Mutating an antibody Fv against a bacterial reverse transcriptase-like protein

Target, possibly one domain of the protein: MPRNFLLYADGGSRGNPGEAAFGAVISESGKLVAELSERIGVATNNVAEYSGLIAGLRAIHQLDPEAQVLARMDSKLIVEQMSGNWKIKNHMQIP

Starting Fv: VH: EVKLEESGGGLVQPGGSMKLSCAASGFTFNSVFMDWVRQSPEKGLEWVAEIIKIDDFPAIHYAESVKGRFTVSRDDSKSSVYLQMNSLRAEDTGIYYCSGPGFKYWGQGTLVTVSA VL: QVVLTQSPGIMSASPGEKVTITCSASSSVNYMYWFQQKPGTSPKLWIYSTSTLASGVPARFRGSGSGTSYSLTISRMEAEDAATYYCQQYNKNLYTFGGGTKLEIK

Predicted structure:
């Protein structure tokens, strides 16, 4: 059975673009598996947010290349299966 | 059945250029990591490059030995990954494999020979 | 970048012997991957996440370790296990492979 992970990813910059960083939190069955953070230099908010998502997916990839991942980025929901079988996204929240 | 098929290898002189292709089938190609790995008798297996694209946001990384000379790219509409190799050197000689996702699947490789 | 040193480089084992191949990292890593390669074929993912056997890998194989020290063990050598084994790690956006261990059957 494939493992199932929950990934929260976030990122932002000062001034968009500006000094940027991301954070990601990975859990499995309600238990913390990993926390990631990294400064990435000058970037936009979108670049920072996607960098956090990709870093989280890579970390899960190291644990199980066939994992199913439910990823959230702000109000965006992403479902990934690392074997490439399917992906589901939710609508972004409009402020 | 998953299939990765590399092509584009051959003989090239030092300083030359070459572009490799990898055609993928049997899995959903979008939003997965894909890697290039090369092999020679002298160095064994050596990771070369990795690419992922989520929506329109790519993340690309290179081994130090090829950075600035090689460019990896992908075309999701063709389920393909490419490796553009410039300023080739003798030490770039080897069998080039396309691999992924998660190094689970490997193609048969394409031979690149850099020789004067 | 993290250097992986495999030991031994070449070894032989008789059928039924226990085999241990080691992989030492120059700095601490979180997980180790192992690949099996037979002559004339592509590498195959054999063990991932340090200890999880890939699909189709016989139960006589075991992966273990942490930090800088990892190993692949075959509890009882079989002729089909003769191959070259490579360890691989990921750190800070870079993958590196060990130099390989060629395992031969006596």
């Amino acid at each position: 059975m494939p493992r199932n992970f929950l990934l929260y990813a976030d990122g932002g910059s000062r001034g968009n673009p500006g000094e940027a960083a991301f954070g990601a939190v990975i859990s499995e069955s309600g238990k913390l598996v990993a926390e990631l953070s990294e400064r990435i230099g000058v970037a936009t908010n979108n670049v920072a947010e996607y960098s956090g998502l990709i870093a989280g997916l890579r970390a899960i990839h190291q644990l199980d290349p066939e994992a199913q991942v439910l990823a959230r980025m702000d109000s965006k929901l992403i479902v990934e299966q690392m074997s490439g079988n399917w992906k589901i996204k939710n609508h972004m929240q409009i402020p | 059945e998953v299939k990765l098929e590399e092509s584009g290898g051959g003989l090239v002189q030092p300083g030359g250029s070459m572009k490799l292709s990898c055609a993928a089938s049997g899995f959903t190609f979008n939003s997965v990591f894909m890697d290039w790995v090369r092999q020679s008798p002298e160095k064994g297996l050596e990771w070369v490059a990795e690419i992922i694209k989520i929506d329109d946001f790519p993340a690309i990384h290179y081994a130090e030995s090829v950075k600035g000379r090689f460019t990896v790219s992908r075309d999701d509409s063709k389920s393909s990954v490419y490796l553009q190799m410039n300023s080739l050197r003798a030490e770039d000689t080897g069998i080039y494999y396309c691999s992924g996702p998660g190094f689970k699947y490997w193609g048969q490789g394409t031979l690149v020979t850099v020789s004067a | 970048q993290v250097v992986l040193t495999q030991s031994p480089g070449i070894m032989s084992a008789s059928p039924g012997e226990k085999v241990t191949i080691t992989c030492s990292a120059s700095s601490s890593v979180n997980y180790m991957y192992w690949f099996q390669q037979k002559p004339g074929t592509s590498p195959k993912l054999w063990i991932y996440s340090t200890s999880t056997l890939a699909s189709g890998v016989p139960a006589r194989f075991r992966g273990s370790g942490s930090g800088t020290s990892y190993s692949l063990t075959i509890s009882r050598m079989e002729a089909e296990d003769a191959a070259t084994y490579y360890c691989q790690q990921y750190n800070k956006n870079l993958y590196t492979f060990g130099g390989g261990t060629k395992l031969e059957i006596k």

The site comprised a helical face running from Asn46 to Leu63, the loop after it, and residues near the target's C-terminus. Antibody residues carry H: or L: for the heavy or light chain, target residues have no prefix, and numbering is sequential along each chain. At the start, CDR-H2 lay against Tyr50 and Ile54, H:Glu50 formed a salt bridge with Arg58, and the light chain covered His61 to Pro65.

All structures and changes in binding came from computation, not experiment. Each variant was compared with the parent, the best design up to that point.

L:Tyr48Asn caused a large predicted loss and was dropped. This framework tyrosine had rested against Asp64 and Pro65, and with asparagine no reliable binding pose emerged. The small amide probably could not replace the ring's broad surface.

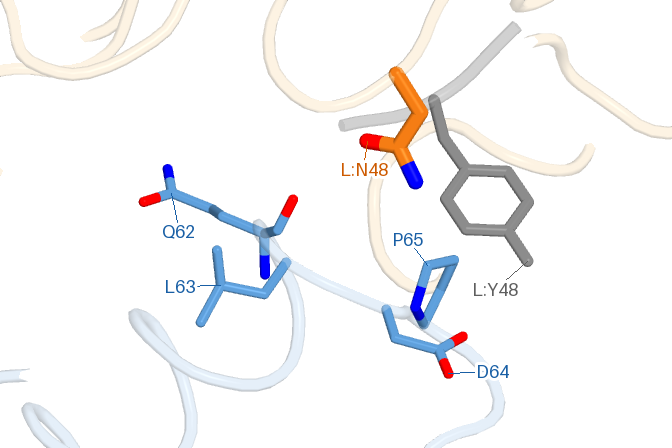
L:Tyr48Asn near Gln62, Leu63, Asp64 and Pro65, with the old side chain gray, the new one orange and target residues blue. In every panel, a dashed line is a polar contact in that particular model; some don't hold up in repeat predictions, and the text doesn't count them.

L:Ala54Lys raised predicted affinity and became the parent. The CDR-L2 alanine had made no consistent contact, whereas the long, positive lysine reached Glu66 and formed a salt bridge, a likely source of the gain. L:Tyr48 also acquired a hydrogen bond to Asp64.

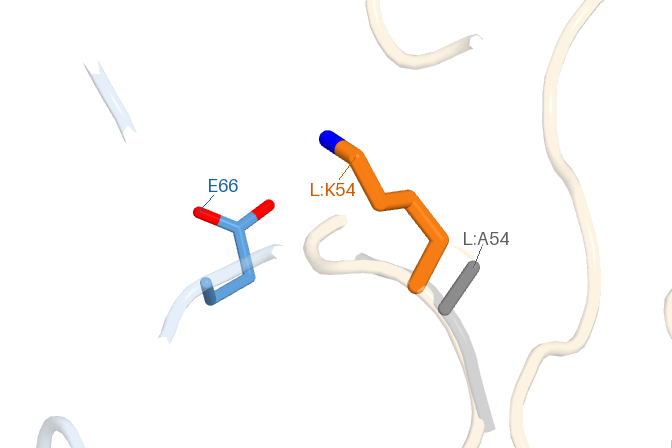
L:Ala54Lys beside Glu66.

H:Lys104Leu gave a predicted gain and was kept. In the parent, this CDR-H3 lysine lay against Pro65 and Glu66 and hydrogen-bonded to the Pro65 backbone. Leucine retained the packing without that bond, and L:Ser49 lost its bond to the Leu63 backbone. With L:Lys54 already paired to Glu66, a nonpolar neighbor may have been cheaper to bury than a second charge.

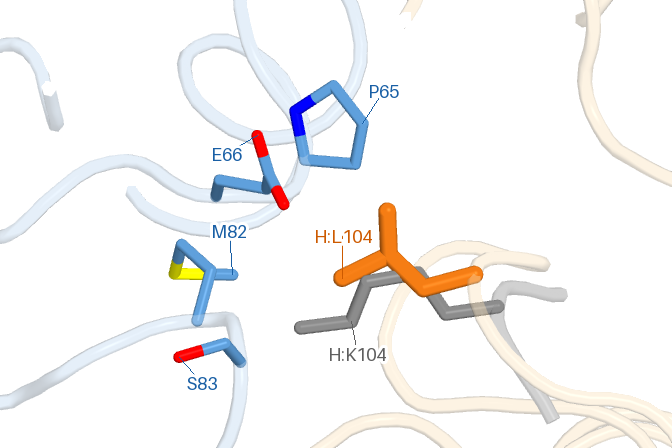
H:Lys104Leu with Pro65, Glu66, Met82 and Ser83.

With H:Pro101Arg/H:Gly102Ser, predicted affinity rose, and both mutations were carried forward. In CDR-H3, the proline had packed against Met82 and Ser83, while the glycine only grazed His61 and Pro65. Arginine, rich in hydrogen-bond donors, engaged the backbone of Pro65, Ala67 and Pro95, and serine packed against and hydrogen-bonded to His61. The pose shifted, and L:Tyr33 lost its bond to the His61 backbone. The new bonds plausibly helped, but neither mutation could be credited alone.

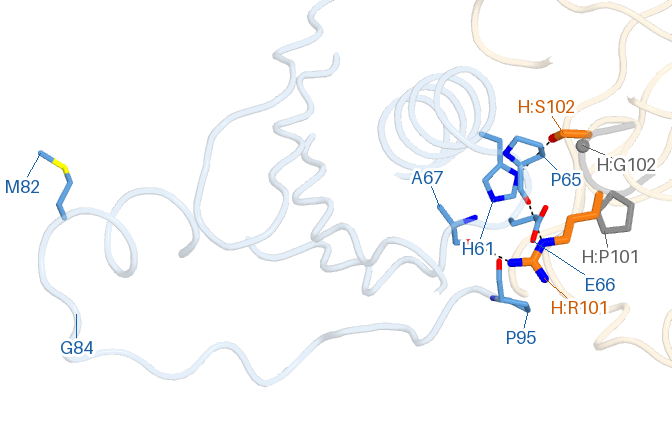
H:Pro101Arg/H:Gly102Ser with His61, Pro65, Ala67, Met82 and Pro95.

L:Asn30Ser left predicted affinity about the same, so the parent stayed. Neither residue at this CDR-L1 position had a lasting contact with the target.

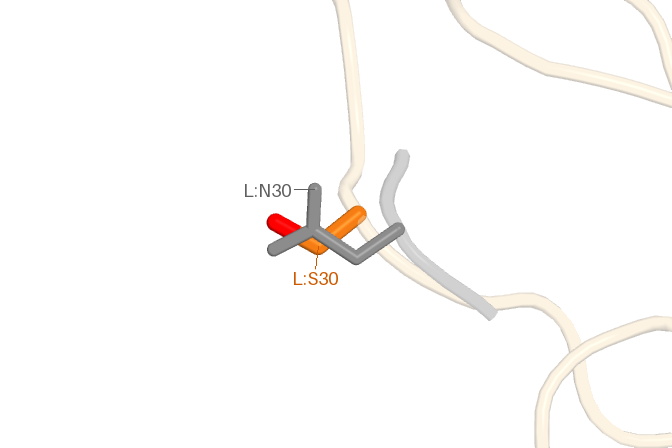
L:Asn30Ser, with no target residue near enough to draw.

For H:Ile54His, predicted affinity fell sharply, and the variant was discarded. The CDR-H2 isoleucine had nestled among Tyr50, Leu53, Ile54 and Met92, and histidine held none of these contacts. The pose moved: H:Pro58 met Ser51, but H:Phe57 left Tyr50 and Ile54, and H:Ser102 no longer packed against His61. A polar ring seemed poorly suited to this hydrophobic patch.

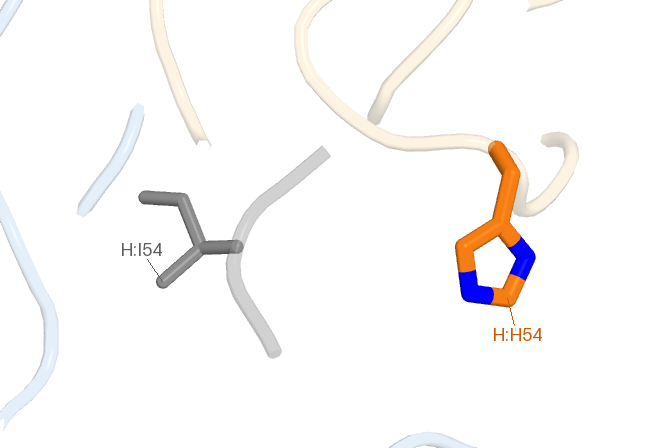
H:Ile54His, with the old binder laid onto the new pose and no target residue near enough to draw.

H:Thr28Ser/H:Asn30Ser was predicted to be roughly neutral and was not kept. In CDR-H1, serine gave up the threonine's contact with Pro95, which apparently mattered little. Position 30 had no stable contact before or after.

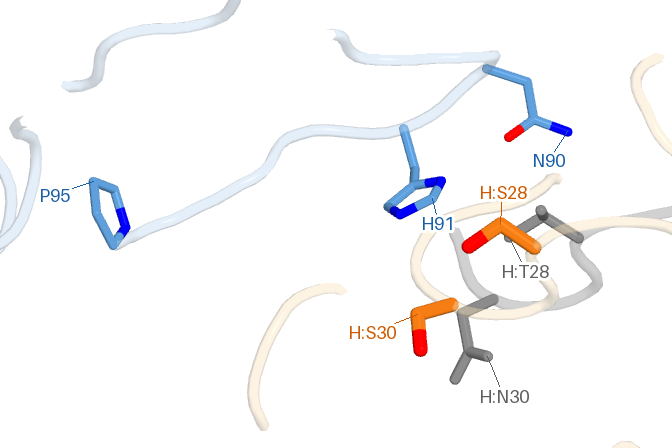
H:Thr28Ser/H:Asn30Ser near Asn90, His91 and Pro95.

H:Thr28Ser/H:Ser31Gly made no clear predicted difference, and the parent remained. The Pro95 contact disappeared again, and position 31 traded a glancing touch on Ile94 for one on Leu57. H:Ile54 also lost its contact with the target's Ile54, at no evident net cost.

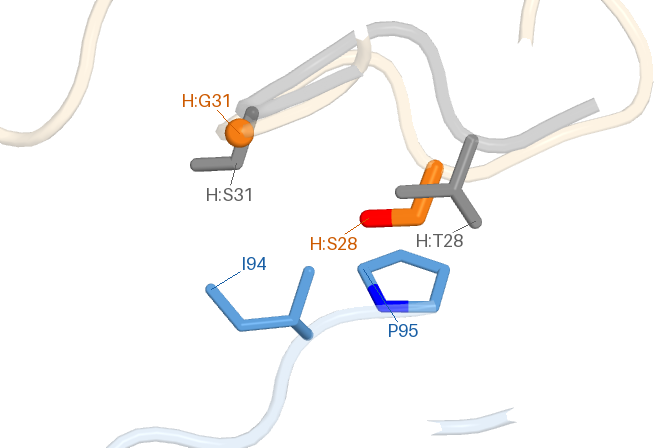
H:Thr28Ser/H:Ser31Gly near Ile94 and Pro95.

L:Tyr48Trp held predicted affinity level and was not adopted. Tyrosine had covered Leu63, Asp64 and Pro65 and hydrogen-bonded to Asp64; tryptophan covered Asp64, Pro65 and Glu66 without that bond. Elsewhere, H:Arg101 met His61, and H:Phe57 exchanged Ile54 for Asn46. Set beside the asparagine result, this suggested that a large aromatic surface mattered more than the hydroxyl.

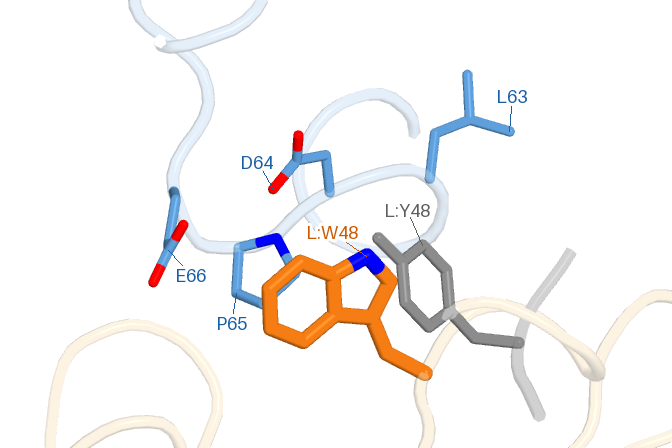
L:Tyr48Trp against Leu63, Asp64, Pro65 and Glu66.

H:Phe57Leu lowered predicted affinity and was rejected. The CDR-H2 phenylalanine had spanned Val47, Tyr50 and Ile54, but leucine reached only Tyr50. Although H:Thr28 gained a contact with Asn85, the smaller side chain probably covered too little of the helix.

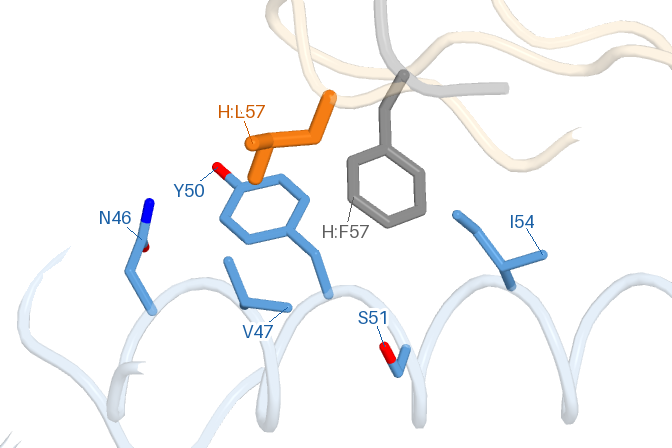
H:Phe57Leu with Asn46, Val47, Tyr50, Ser51 and Ile54.

H:Ser102Arg brought a predicted loss, so serine stayed. Arginine still lay against His61 but lacked the hydrogen bond, and H:Phe57 swapped Ile54 for Asn46. That swap also occurred in a neutral variant, making the missing bond or the added bulk and charge the likelier explanation.

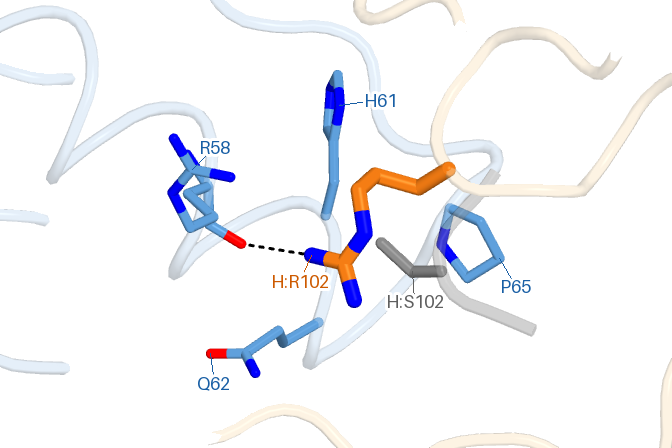
H:Ser102Arg among Arg58, His61, Gln62 and Pro65.

H:Ile54Pro produced a steep predicted loss and was set aside. Like histidine, proline kept none of the contacts with Tyr50, Leu53, Ile54 and Met92. In the altered pose, H:Asp55 and H:Phe57 both left Tyr50, and H:Lys53 met it instead. Since proline is also nonpolar, the patch appeared to need isoleucine's shape and reach as well as its hydrophobicity.

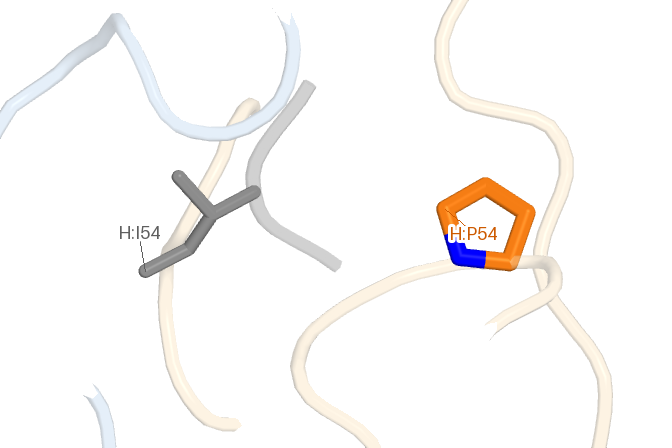
H:Ile54Pro, with the old binder laid onto the new pose and no target residue near enough to draw.

After H:Ser31Ala, predicted affinity was essentially unchanged, and the parent was retained. Both residues merely brushed Ile94, so the hydroxyl seemed to add little.

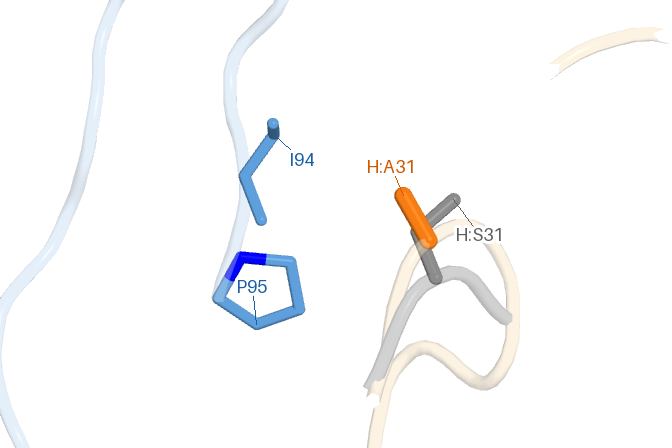
H:Ser31Ala near Ile94 and Pro95.

L:Tyr48Asp sent predicted affinity far down and was dropped. Tyrosine had covered Leu63 to Pro65 and bonded to Asp64, whereas the aspartate variant had no dependable pose. Repulsion from Asp64 may have contributed, but uncharged asparagine had also fared badly, pointing to loss of the ring as the shared cause.

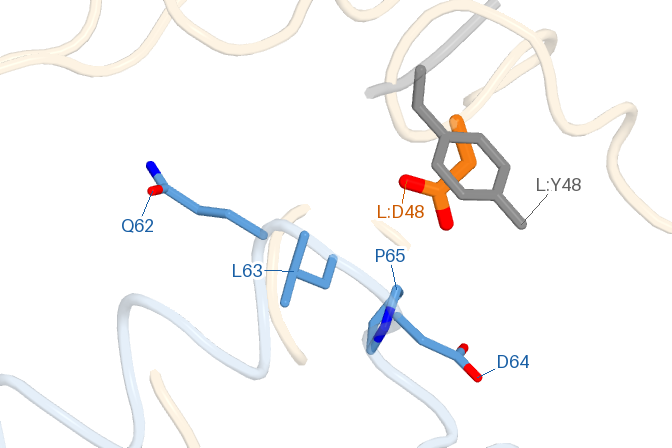
L:Tyr48Asp near Gln62, Leu63, Asp64 and Pro65.

H:Asn30Glu/H:Ser31Thr gave neither a clear predicted gain nor a loss and was not kept. Position 30 still made no regular contact, threonine lost the faint touch on Ile94, and H:Phe57 again exchanged Ile54 for Asn46. This edge of CDR-H1 appeared tolerant.

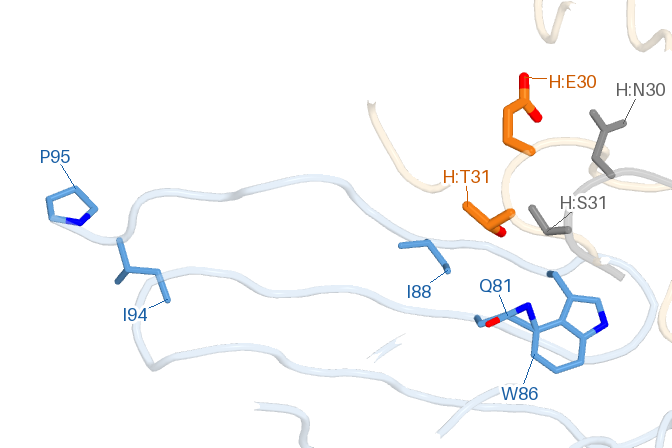
H:Asn30Glu/H:Ser31Thr near Gln81, Trp86, Ile88, Ile94 and Pro95.

H:Asp55Met matched the parent in predicted affinity and did not replace it. The CDR-H2 aspartate had both packed against Tyr50 and hydrogen-bonded to it. Methionine kept the packing and reached Ile88, perhaps offsetting the lost bond with nonpolar contact. H:Phe57 made the same exchange of Ile54 for Asn46.

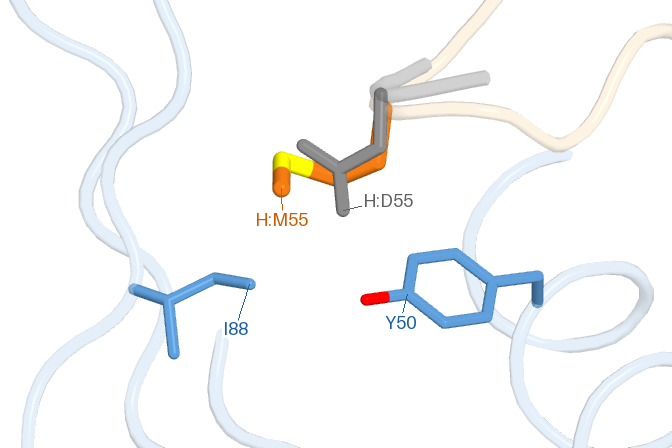
H:Asp55Met with Tyr50 and Ile88, the old binder laid onto the new pose.

With L:Tyr33Val, predicted affinity held steady, and the parent stayed. The CDR-L1 tyrosine had leaned on Gln62 and hydrogen-bonded to its backbone, while valine made no persistent contact. L:Tyr31 let go of Leu63 and formed a hydrogen bond to Gln62, which may have compensated.

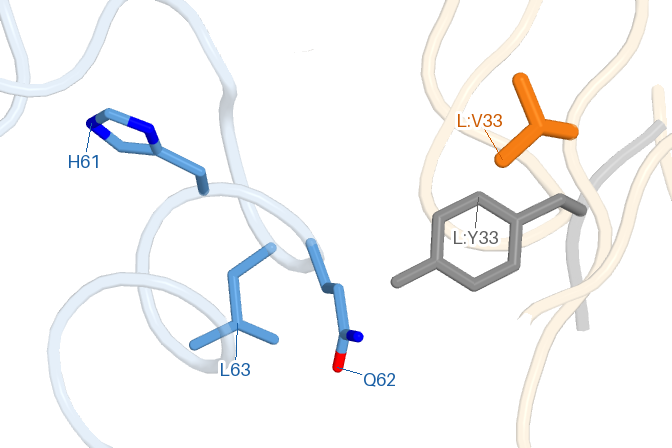
L:Tyr33Val near His61, Gln62 and Leu63.

H:Ile52Asp/H:Asp55Tyr led to a large predicted loss and was discarded. In the parent, H:Ile52 packed against Ile54 and H:Asp55 bonded to Tyr50; the variant had no trustworthy pose. A charge against the hydrophobic patch was a plausible cause, but the bulky tyrosine could also have been responsible.

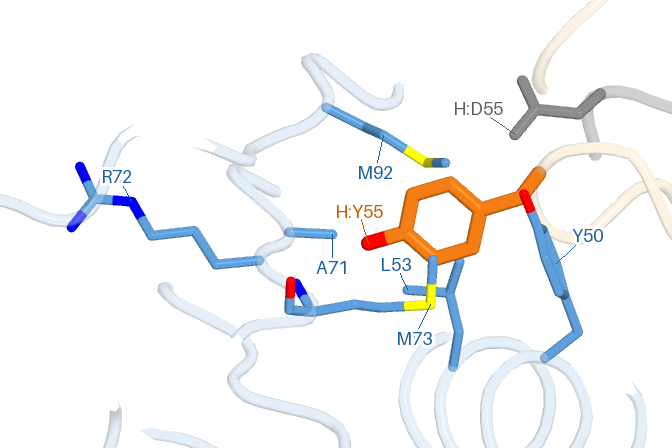
H:Asp55Tyr near Tyr50, Leu53 and Met92, with the variant laid onto the earlier design's pose.

The best design combined L:Ala54Lys, H:Lys104Leu and H:Pro101Arg/H:Gly102Ser. It showed a large predicted gain over the start, and its interface was modelled with confidence.

Final Fv: VH: EVKLEESGGGLVQPGGSMKLSCAASGFTFNSVFMDWVRQSPEKGLEWVAEIIKIDDFPAIHYAESVKGRFTVSRDDSKSSVYLQMNSLRAEDTGIYYCSGRSFLYWGQGTLVTVSA VL: QVVLTQSPGIMSASPGEKVTITCSASSSVNYMYWFQQKPGTSPKLWIYSTSTLKSGVPARFRGSGSGTSYSLTISRMEAEDAATYYCQQYNKNLYTFGGGTKLEIK

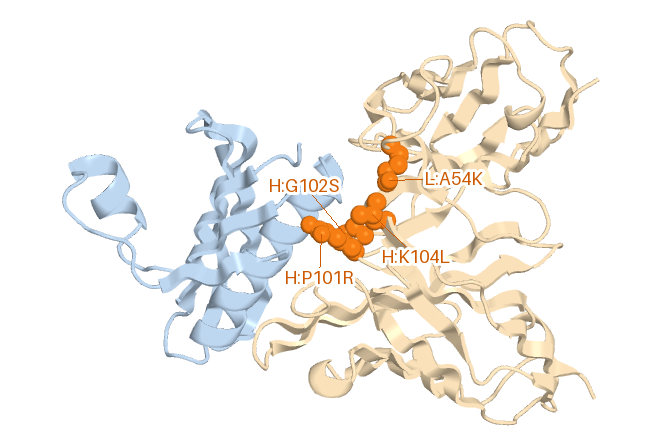
The whole final complex, with the target pale blue, the binder pale orange and side chains that differ from the start as orange spheres.

On the helical face, the predictions favored a hydrophobic CDR-H2: the branched H:Ile54 among Tyr50, Leu53, Ile54 and Met92, and the aromatic H:Phe57 across Val47, Tyr50 and Ile54. H:Ile52 and H:Phe33 added packing, and H:Glu50 and L:Tyr90 held Arg58, though none of these was tested alone.

Around His61 and the following loop, they favored a large aromatic at L:48, a positive side chain at L:54 for Glu66, and leucine over lysine at H:104. They also favored arginine at H:101, bonding to the target backbone, together with a small serine at H:102, bonding to His61. Positions H:28, H:30, H:31, L:30 and L:33 tolerated the mutations tried, and H:55 accepted methionine. The predictions argued against small polar residues at L:48, histidine or proline at H:54, leucine at H:57, arginine at H:102, and aspartate at H:52 combined with tyrosine at H:55.